# Reviewing a nanobody interface with an Elizabethkingia cytochrome c domain protein

The target was the Cytochrome C Planctomycete-type domain-containing protein of Elizabethkingia anophelis, and the sequence used may be just one of its domains.

Target sequence: MFIFCISCESRTYDEISEEVSMEERISYVNHIQPIIEQSCIGCHSNGGPAASRPLTNYREVSSRIDRIIDLINRPVGDPQRMPPRSSLSPSQIELFSRWRLNNLAEN

The site was mostly helical, running across the target's Asp66, Ile69, Asp70 and Asn73 and a second stretch from Ile93 to Asn102, with loop residues at its edges. The binder was a 120-residue nanobody, numbered sequentially along its chain rather than by an antibody scheme.

Starting nanobody: EVQLVESGGGLVQAGGSLRLSCAASGFTVSGKELTWYRQAPGKEREWVAAISLGGYTNYADSVKGRFTISRDNSKNTVYLQMNSLKPEDTAVYYCNVKDYGGPDGAIDYWGQGTQVTVSS

The predicted pose of the binder on its target:
Amino acid sequence: MFIFCISCESRTYDEISEEVSMEERISYVNHIQPIIEQSCIGCHSNGGPAASRPLTNYREVSSRIDRIIDLINRPVGDPQRMPPRSSLSPSQIELFSRWRLNNLAEN
Amino acid sequence: EVQLVESGGGLVQAGGSLRLSCAASGFTVSGKELTWYRQAPGKEREWVAAISLGGYTNYADSVKGRFTISRDNSKNTVYLQMNSLKPEDTAVYYCNVKDYGGPDGAIDYWGQGTQVTVSS
Repeated sequence: MFIFCISCESRTYDEISEEVSMEERISYVNHIQPIIEQSCIGCHSNGGPAASRPLTNYREVSSRIDRIIDLINRPVGDPQRMPPRSSLSPSQIELFSRWRLNNLAEN
Repeated sequence: EVQLVESGGGLVQAGGSLRLSCAASGFTVSGKELTWYRQAPGKEREWVAAISLGGYTNYADSVKGRFTISRDNSKNTVYLQMNSLKPEDTAVYYCNVKDYGGPDGAIDYWGQGTQVTVSS
């Protein structure tokens, strides 16, 4: 079933969050949560078109991490690609990969 | 046919070195998430080293500074260089490649494992 996510619209993601260093340990609170809040939570919370797949806290995001990484890596034009009308930058996608490989650190 | 094949294991004295290889066929290792795991007898499989989608390398604290993960895209092969080996490093080592974004979703490829035995 294809769910149309209107409130997860593209946010221009230009400047500040692109400066995570190669040596920084990746955590949910410091690196992942800001991306979720900017790009995902509008649809994946109560009242949103994807409220059945919430991404509002650490447990919800971490439990879905493989699915998240899969869908943000879908090619342009794939109807399952997330976000539906925009793209995360390669640097944002990389933070999710690094987070998974850092044992999904919360803090 | 899709395969991951580990090699390079063996018996080595403490303080020695080994280089493990993980050769892929049927898919490419470039741009994929790459991980080495190990499992000692009677213990749970443990994460050892990884390369992220963007090429960042990370290591378990127990091997940091001694082990190096790398990838050679021209040979479609992942490596684990293991230096200053200790008896505690004795385990079967497994290579994993995680492929995201395909039509079938996320796919894990696993090798059969290669035994590393470090004698005191």

Nothing was tested at the bench: all structures and all effects on binding came from computation. Each candidate was compared with the parent, meaning the best design up to that point, initially the starting nanobody.

## 1. G105K

Gly105, in the binder's CDR3, only grazed the target's Asp70. Replacing it with lysine was predicted to weaken binding severely, and the parent stayed. The complex could not be modelled reliably. Although lysine complements aspartate in charge, the loop may have needed glycine's small size or backbone freedom.

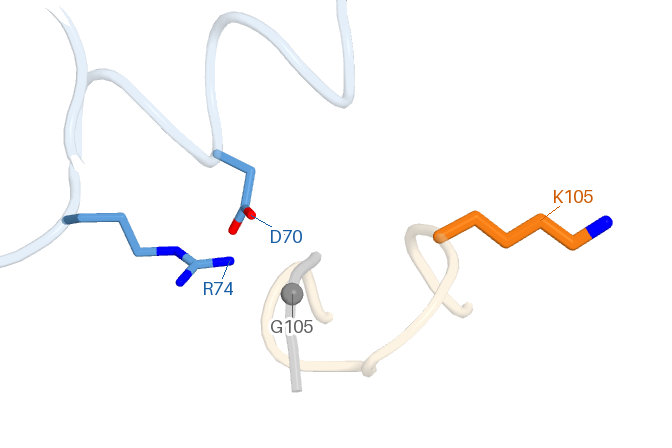
G105K laid onto the parent's pose near the target's Asp70 and Arg74, with the old side chain gray, the new one orange and target residues blue. Only one of the repeated predictions is pictured each time, with dashes for its possible hydrogen bonds; the text goes by what most predictions agree on, which may be fewer bonds.

## 2. E33D and N58L

The binder's Glu33, in CDR1, formed a salt bridge with the target's Arg100, hydrogen-bonded to its Ser97 and rested against its Leu101. Asn58, in CDR2, brushed the target's Leu101 and Asn102. The double replacement ranked far lower and was dropped. No dependable binding mode emerged, and this candidate alone could not separate the two effects.

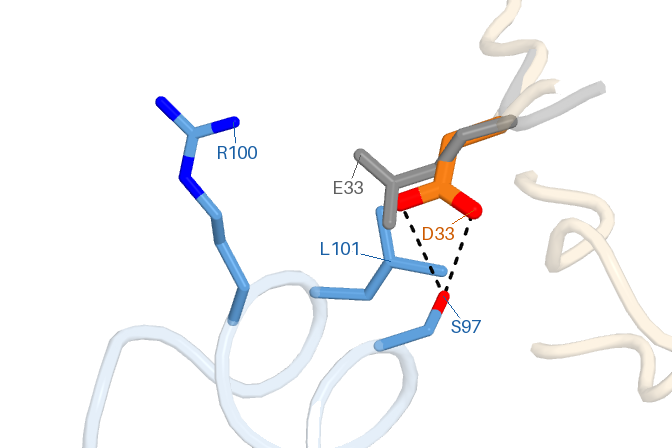
E33D beside the target's Ser97, Arg100 and Leu101.

## 3. G54R and Y100R

Gly54, in CDR2, made a backbone hydrogen bond to the target's Glu94. The binder's Tyr100, in CDR3, lay against the target's Asp66, Ile69 and Asp70 and hydrogen-bonded to its Arg100. Two arginines here were predicted to be highly damaging and were not kept. The binder's placement became uncertain. Crowding at position 54 or loss of the aromatic ring could have been responsible.

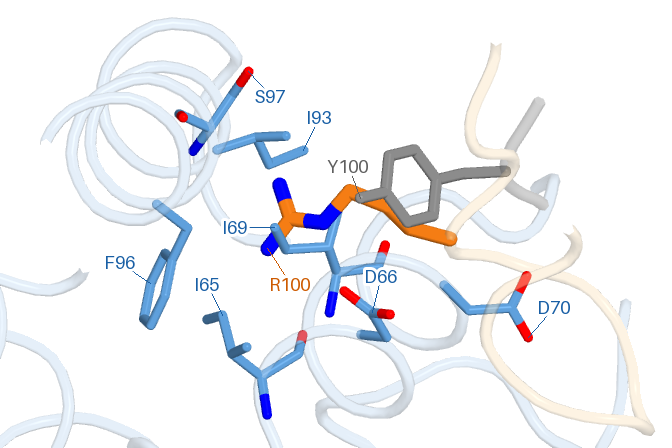
Y100R laid onto the parent's pose near the target's Asp66, Ile69 and Asp70.

## 4. L53Y

The binder's Leu53, in CDR2, met the target's Ser97 through both packing and a backbone hydrogen bond. With tyrosine, the candidate ranked much lower, so leucine remained. No convincing complex was found. A larger, rigid ring may have kept the backbone from approaching the helix.

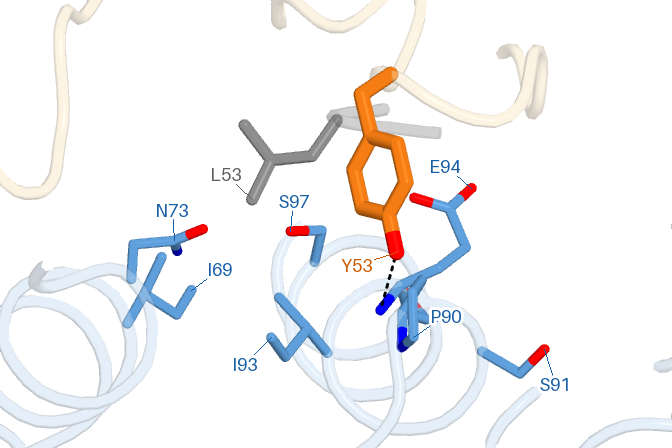
L53Y near the target's Ile93, Glu94 and Ser97.

## 5. E33D

This replacement shortened only the binder's Glu33, which touched the target's Ser97, Arg100 and Leu101. Predicted binding weakened sharply, and the parent was retained. The model could not settle on an arrangement. Aspartate keeps the charge but is one carbon shorter, so reach probably mattered. This replacement was also enough to account for candidate 2.

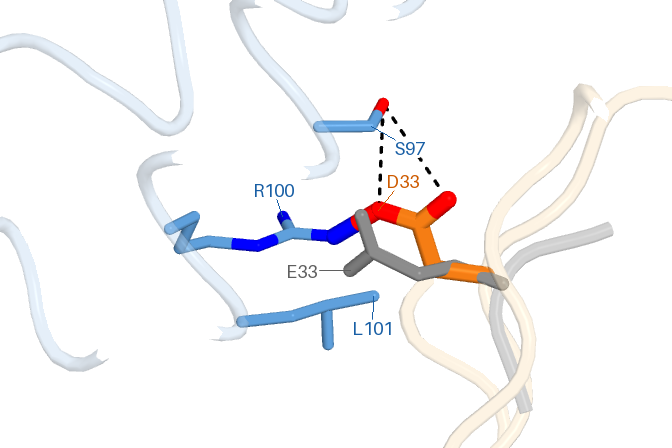
E33D with the target's Ser97, Arg100 and Leu101.

## 6. Y100D

The binder's Tyr100, lying across the target's Asp66, Ile69 and Asp70, became aspartate. The candidate ranked far below the parent and was set aside. Its position on the target was unresolved. An acid would face two other acids while covering little of Ile69. As in candidate 3, the lost ring may have mattered too.

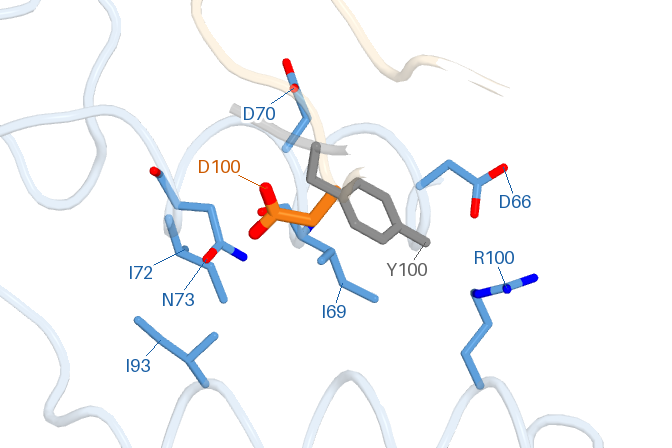
Y100D laid onto the parent's pose near the target's Asp66, Ile69, Asp70 and Arg100.

## 7. G54M

Methionine replaced the binder's Gly54, whose backbone hydrogen-bonded to the target's Glu94. This was predicted to weaken binding, and glycine stayed. The hydrogen bond survived, and methionine added packing against the target's Pro90 and Glu94, so the contacts did not explain the decline. A side chain may have strained this turn, which would also fit candidate 3.

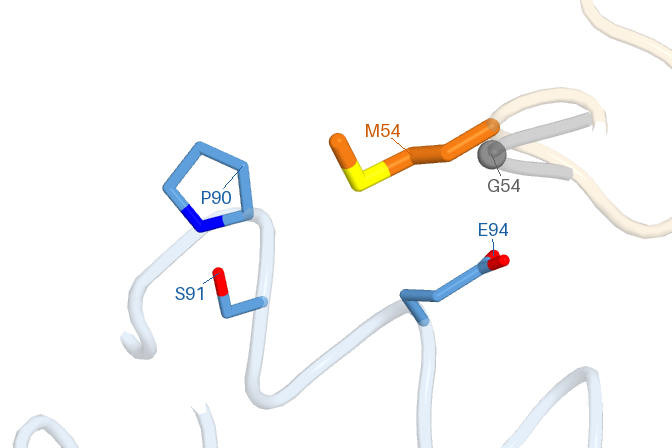
G54M beside the target's Pro90, Ser91 and Glu94.

## 8. Y56E

The binder's Tyr56, in CDR2, leaned on the target's Met22 and Arg98. Glutamate was predicted to be very damaging and was discarded. No trustworthy pose remained. It could in principle pair with the arginine, but it offered no flat packing surface and brought negative charge toward the target's Glu23, Glu24 and Glu94.

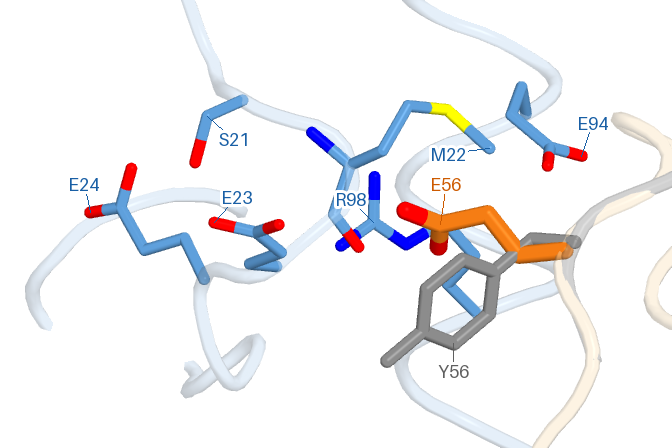
Y56E laid onto the parent's pose near the target's Met22, Glu23, Glu24, Glu94 and Arg98.

## 9. E33N

Asparagine replaced the binder's Glu33, the salt-bridge partner of the target's Arg100. The result ranked far lower, leaving the parent in place. The binder could not be placed with confidence. Being short like aspartate and also neutral, asparagine probably supplied neither the reach nor the charge.

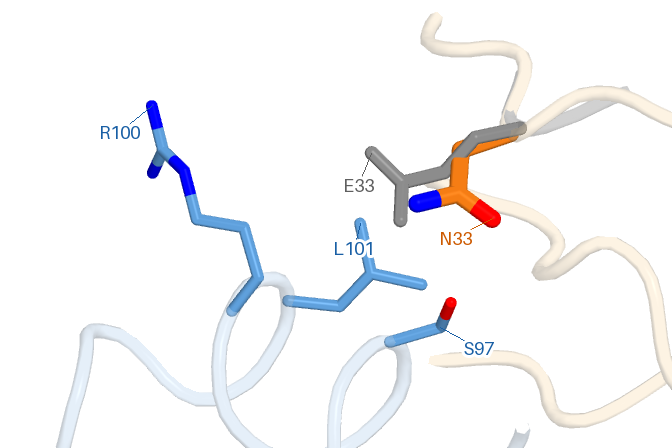
E33N near the target's Ser97, Arg100 and Leu101.

## 10. E33V and S52Y

The binder's Glu33 engaged the target's Ser97, Arg100 and Leu101, while Ser52, in CDR2, hydrogen-bonded to the target's Glu94. Together the replacements were predicted to weaken binding greatly and were rejected. The docking was unreliable. Valine cannot form a salt bridge and tyrosine is much bulkier than serine, so either might have sufficed.

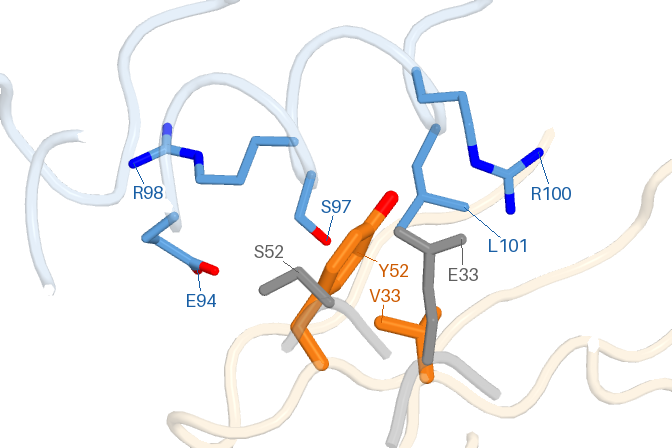
S52Y and E33V laid onto the parent's pose near the target's Glu94, Ser97, Arg100 and Leu101.

## 11. V29I and N58L

The binder's Val29, in CDR1, had no lasting contact with the target, and Asn58 just skimmed the target's Leu101 and Asn102. The pair was predicted to be tolerated, ranking about level with the parent, which was kept. Ile29 remained out of contact, while Leu58 packed against the target's Glu94. Elsewhere, the binder's Tyr56 lost its packing with the target's Met22, as did Lys98 with the target's Asp66. Gains and losses may have cancelled.

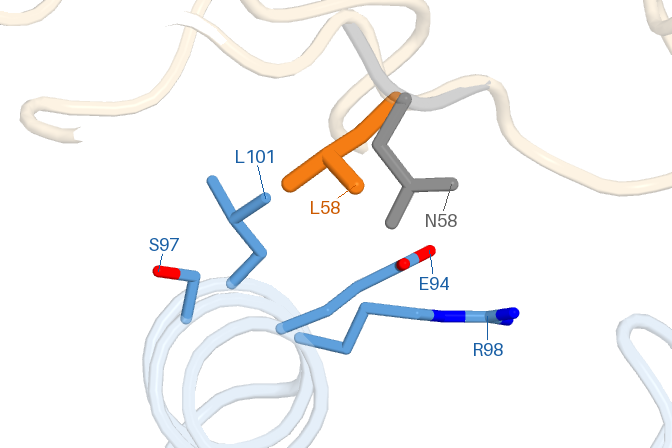
N58L near the target's Glu94, Ser97, Arg98 and Leu101, with the old binder laid onto the new pose.

## 12. G105N

Asparagine replaced the binder's Gly105, at the fringe of the target's Asp70. This ranked much lower and went no further. The modelled complex was too uncertain to read. With both a long cation and a small amide disfavored, glycine's value probably lay in loop shape or clearance.

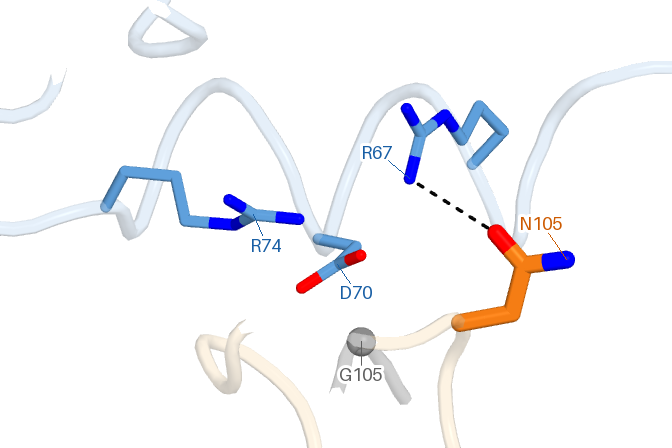
G105N near the target's Arg67, Asp70 and Arg74.

## 13. G101A and G102S

In CDR3, the backbone of Gly101 hydrogen-bonded to the target's Asp70, and Gly102 lightly touched the target's Asp70 and Arg74. Adding these two small side chains was predicted to be severely damaging, so both glycines stayed. No clear binding geometry resulted. The loop may have lost the conformation that presented its backbone to Asp70, though neither replacement was tried alone.

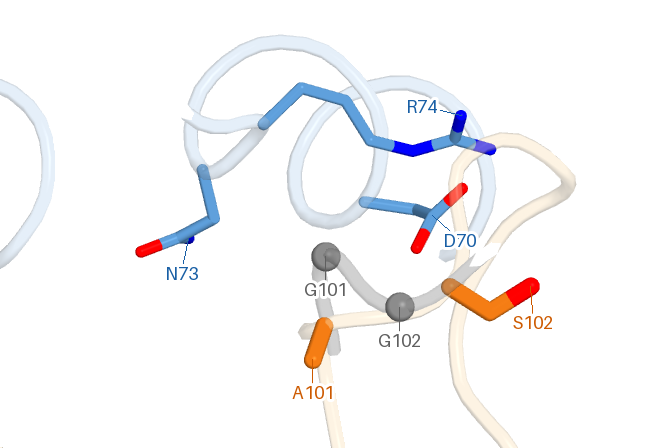
G101A and G102S laid onto the parent's pose near the target's Asp70, Asn73 and Arg74.

## 14. E33D and P103S

The binder's Glu33 reached the target's Ser97, Arg100 and Leu101, whereas Pro103, in CDR3, made no persistent contact. This candidate ranked far lower and was not carried forward. It yielded no credible pose. E33D had done the same alone, so little could be learned about serine except that it offered no rescue.

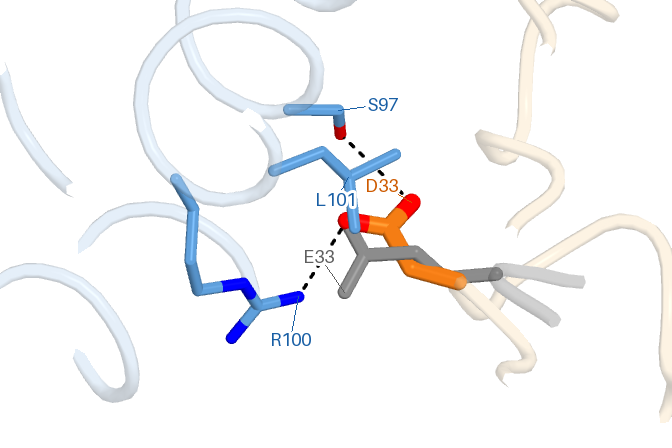
E33D next to the target's Ser97, Arg100 and Leu101.

## 15. N58L and A106L

The binder's Asn58 sat at the margin of the target's Leu101 and Asn102, and Ala106, in CDR3, had no stable contact. The two leucines were predicted to strengthen binding, and this candidate became the parent.

Leu58 packed against the target's Leu101. Leu106 lay against the target's Asp66 and made a backbone hydrogen bond to its Asp70. The binder's Tyr100 gained a hydrogen bond to that Asp66, while Lys98 lost its packing and salt bridge there. Added nonpolar contact and a better-secured CDR3 plausibly outweighed the loss. The level result of candidate 11 pointed toward A106L, but neither leucine was isolated.

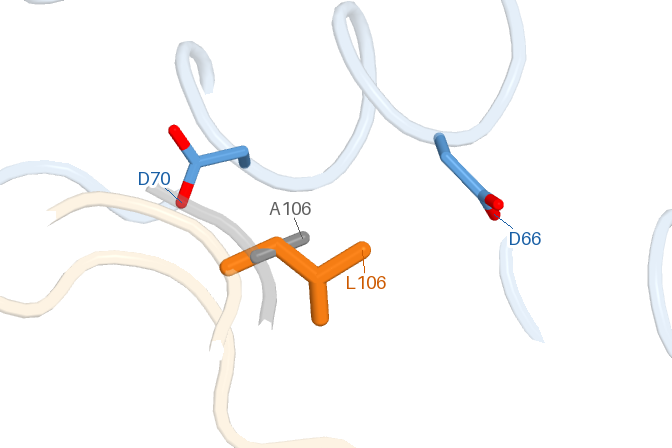
A106L beside the target's Asp66 and Asp70.

## 16. G102T and I107T

In CDR3, Gly102 grazed the target's Asp70 and Arg74, and Ile107 had no regular contact. Two threonines left predicted binding essentially unchanged and were not adopted. Thr102 touched the same residues just as lightly, and Thr107 stayed clear. Room for threonine at position 102 suggested, without proving, that G101A was the costly part of candidate 13.

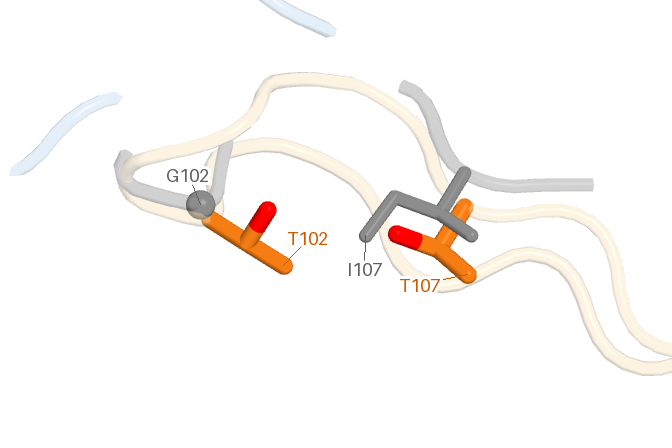
G102T and I107T, with no target residue close enough to be drawn.

## 17. K98R

In the current parent, the binder's Lys98, in CDR3, rested against the target's Arg100 despite their like charges and no longer paired with the target's Asp66. Arginine was predicted to be advantageous and joined the two leucines in a new parent.

It restored the salt bridge to Asp66 while staying against the target's Arg100, although the binder's Tyr100 gave up its hydrogen bond and packing with Asp66. Arginine's longer reach and broad charged group probably made the ion pair easier to form.

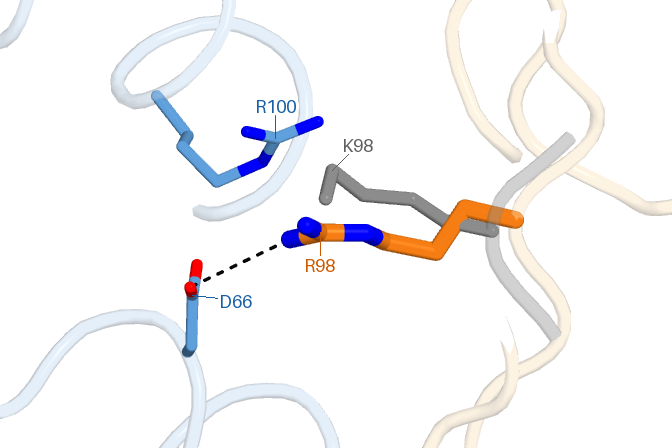
K98R with the target's Asp66 and Arg100.

## 18. T35K and S52H

The binder's Thr35, in CDR1, only just reached the target's Leu101, and Ser52 hydrogen-bonded to the target's Glu94. The combination ranked far lower, and the parent stood. No reliable complex formed in the model. Lysine may have put charge against a nonpolar patch, or histidine may have crowded position 52, as tyrosine might have in candidate 10.

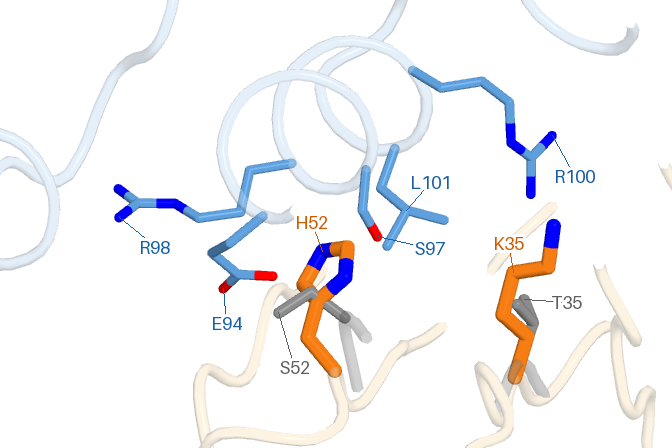
S52H and T35K laid onto the parent's pose near the target's Glu94, Ser97, Arg100 and Leu101.

## 19. R98H

Histidine replaced the binder's Arg98, which bridged to the target's Asp66 and lay against its Arg100. Binding was predicted to weaken, so arginine was retained. His98 still packed against the target's Arg100, and the binder's Tyr100 regained packing with Asp66, but the salt bridge disappeared. Shorter and mostly neutral, histidine supported the inference that a long positive side chain suited this position.

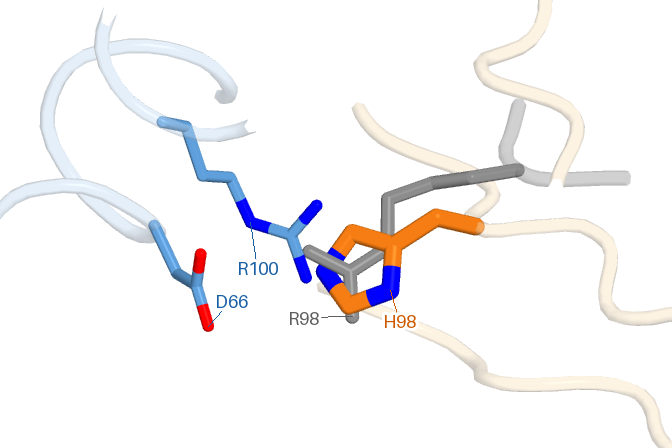
R98H near the target's Asp66 and Arg100.

## The resulting design and the target's preferences

The best design was candidate 17, carrying N58L, A106L and K98R. It ranked far higher than the starting nanobody, and its predicted interface was of moderate confidence.

Final nanobody: EVQLVESGGGLVQAGGSLRLSCAASGFTVSGKELTWYRQAPGKEREWVAAISLGGYTLYADSVKGRFTISRDNSKNTVYLQMNSLKPEDTAVYYCNVRDYGGPDGLIDYWGQGTQVTVSS

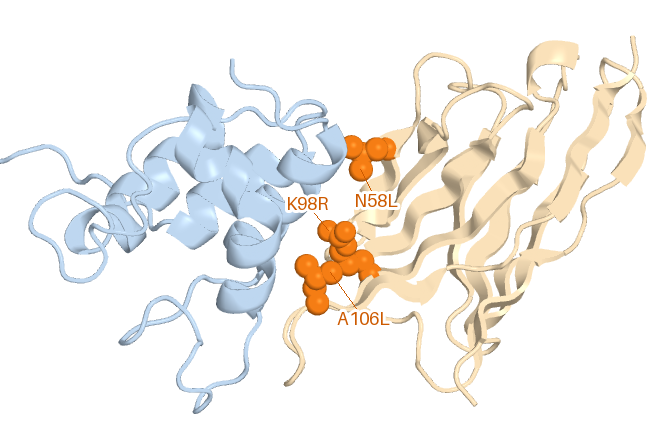
The whole final complex, with the target pale blue, the binder pale orange and side chains that differ from the start as orange spheres.

Against the target's Ser97, Arg100 and Leu101, the predictions favored a full-length glutamate at binder position 33. In CDR2, they favored keeping Ser52 and Gly54 for hydrogen bonds to the target's Glu94, Leu53 against its Ser97, and aromatic Tyr56 against its Arg98. The case for Ser52 rested only on paired replacements.

In CDR3, they favored Arg98 for pairing with the target's Asp66, Tyr100 for covering its Ile69, Asp70 and Asn73, and a loop able to offer backbone hydrogen bonds to that Asp70 from positions 101 and 106. Leucines at binder positions 58 and 106, against the target's Leu101 and Asp66 respectively, were favored as a pair.

The predictions argued against shortening the binder's Glu33, replacing Tyr56 or Tyr100 with acids, enlarging Leu53, putting histidine at position 98, or adding side chains at Gly54 and Gly105. Gly101 also deserved caution. Positions 29, 102 and 107 accepted the replacements in candidates 11 and 16, with no predicted gain.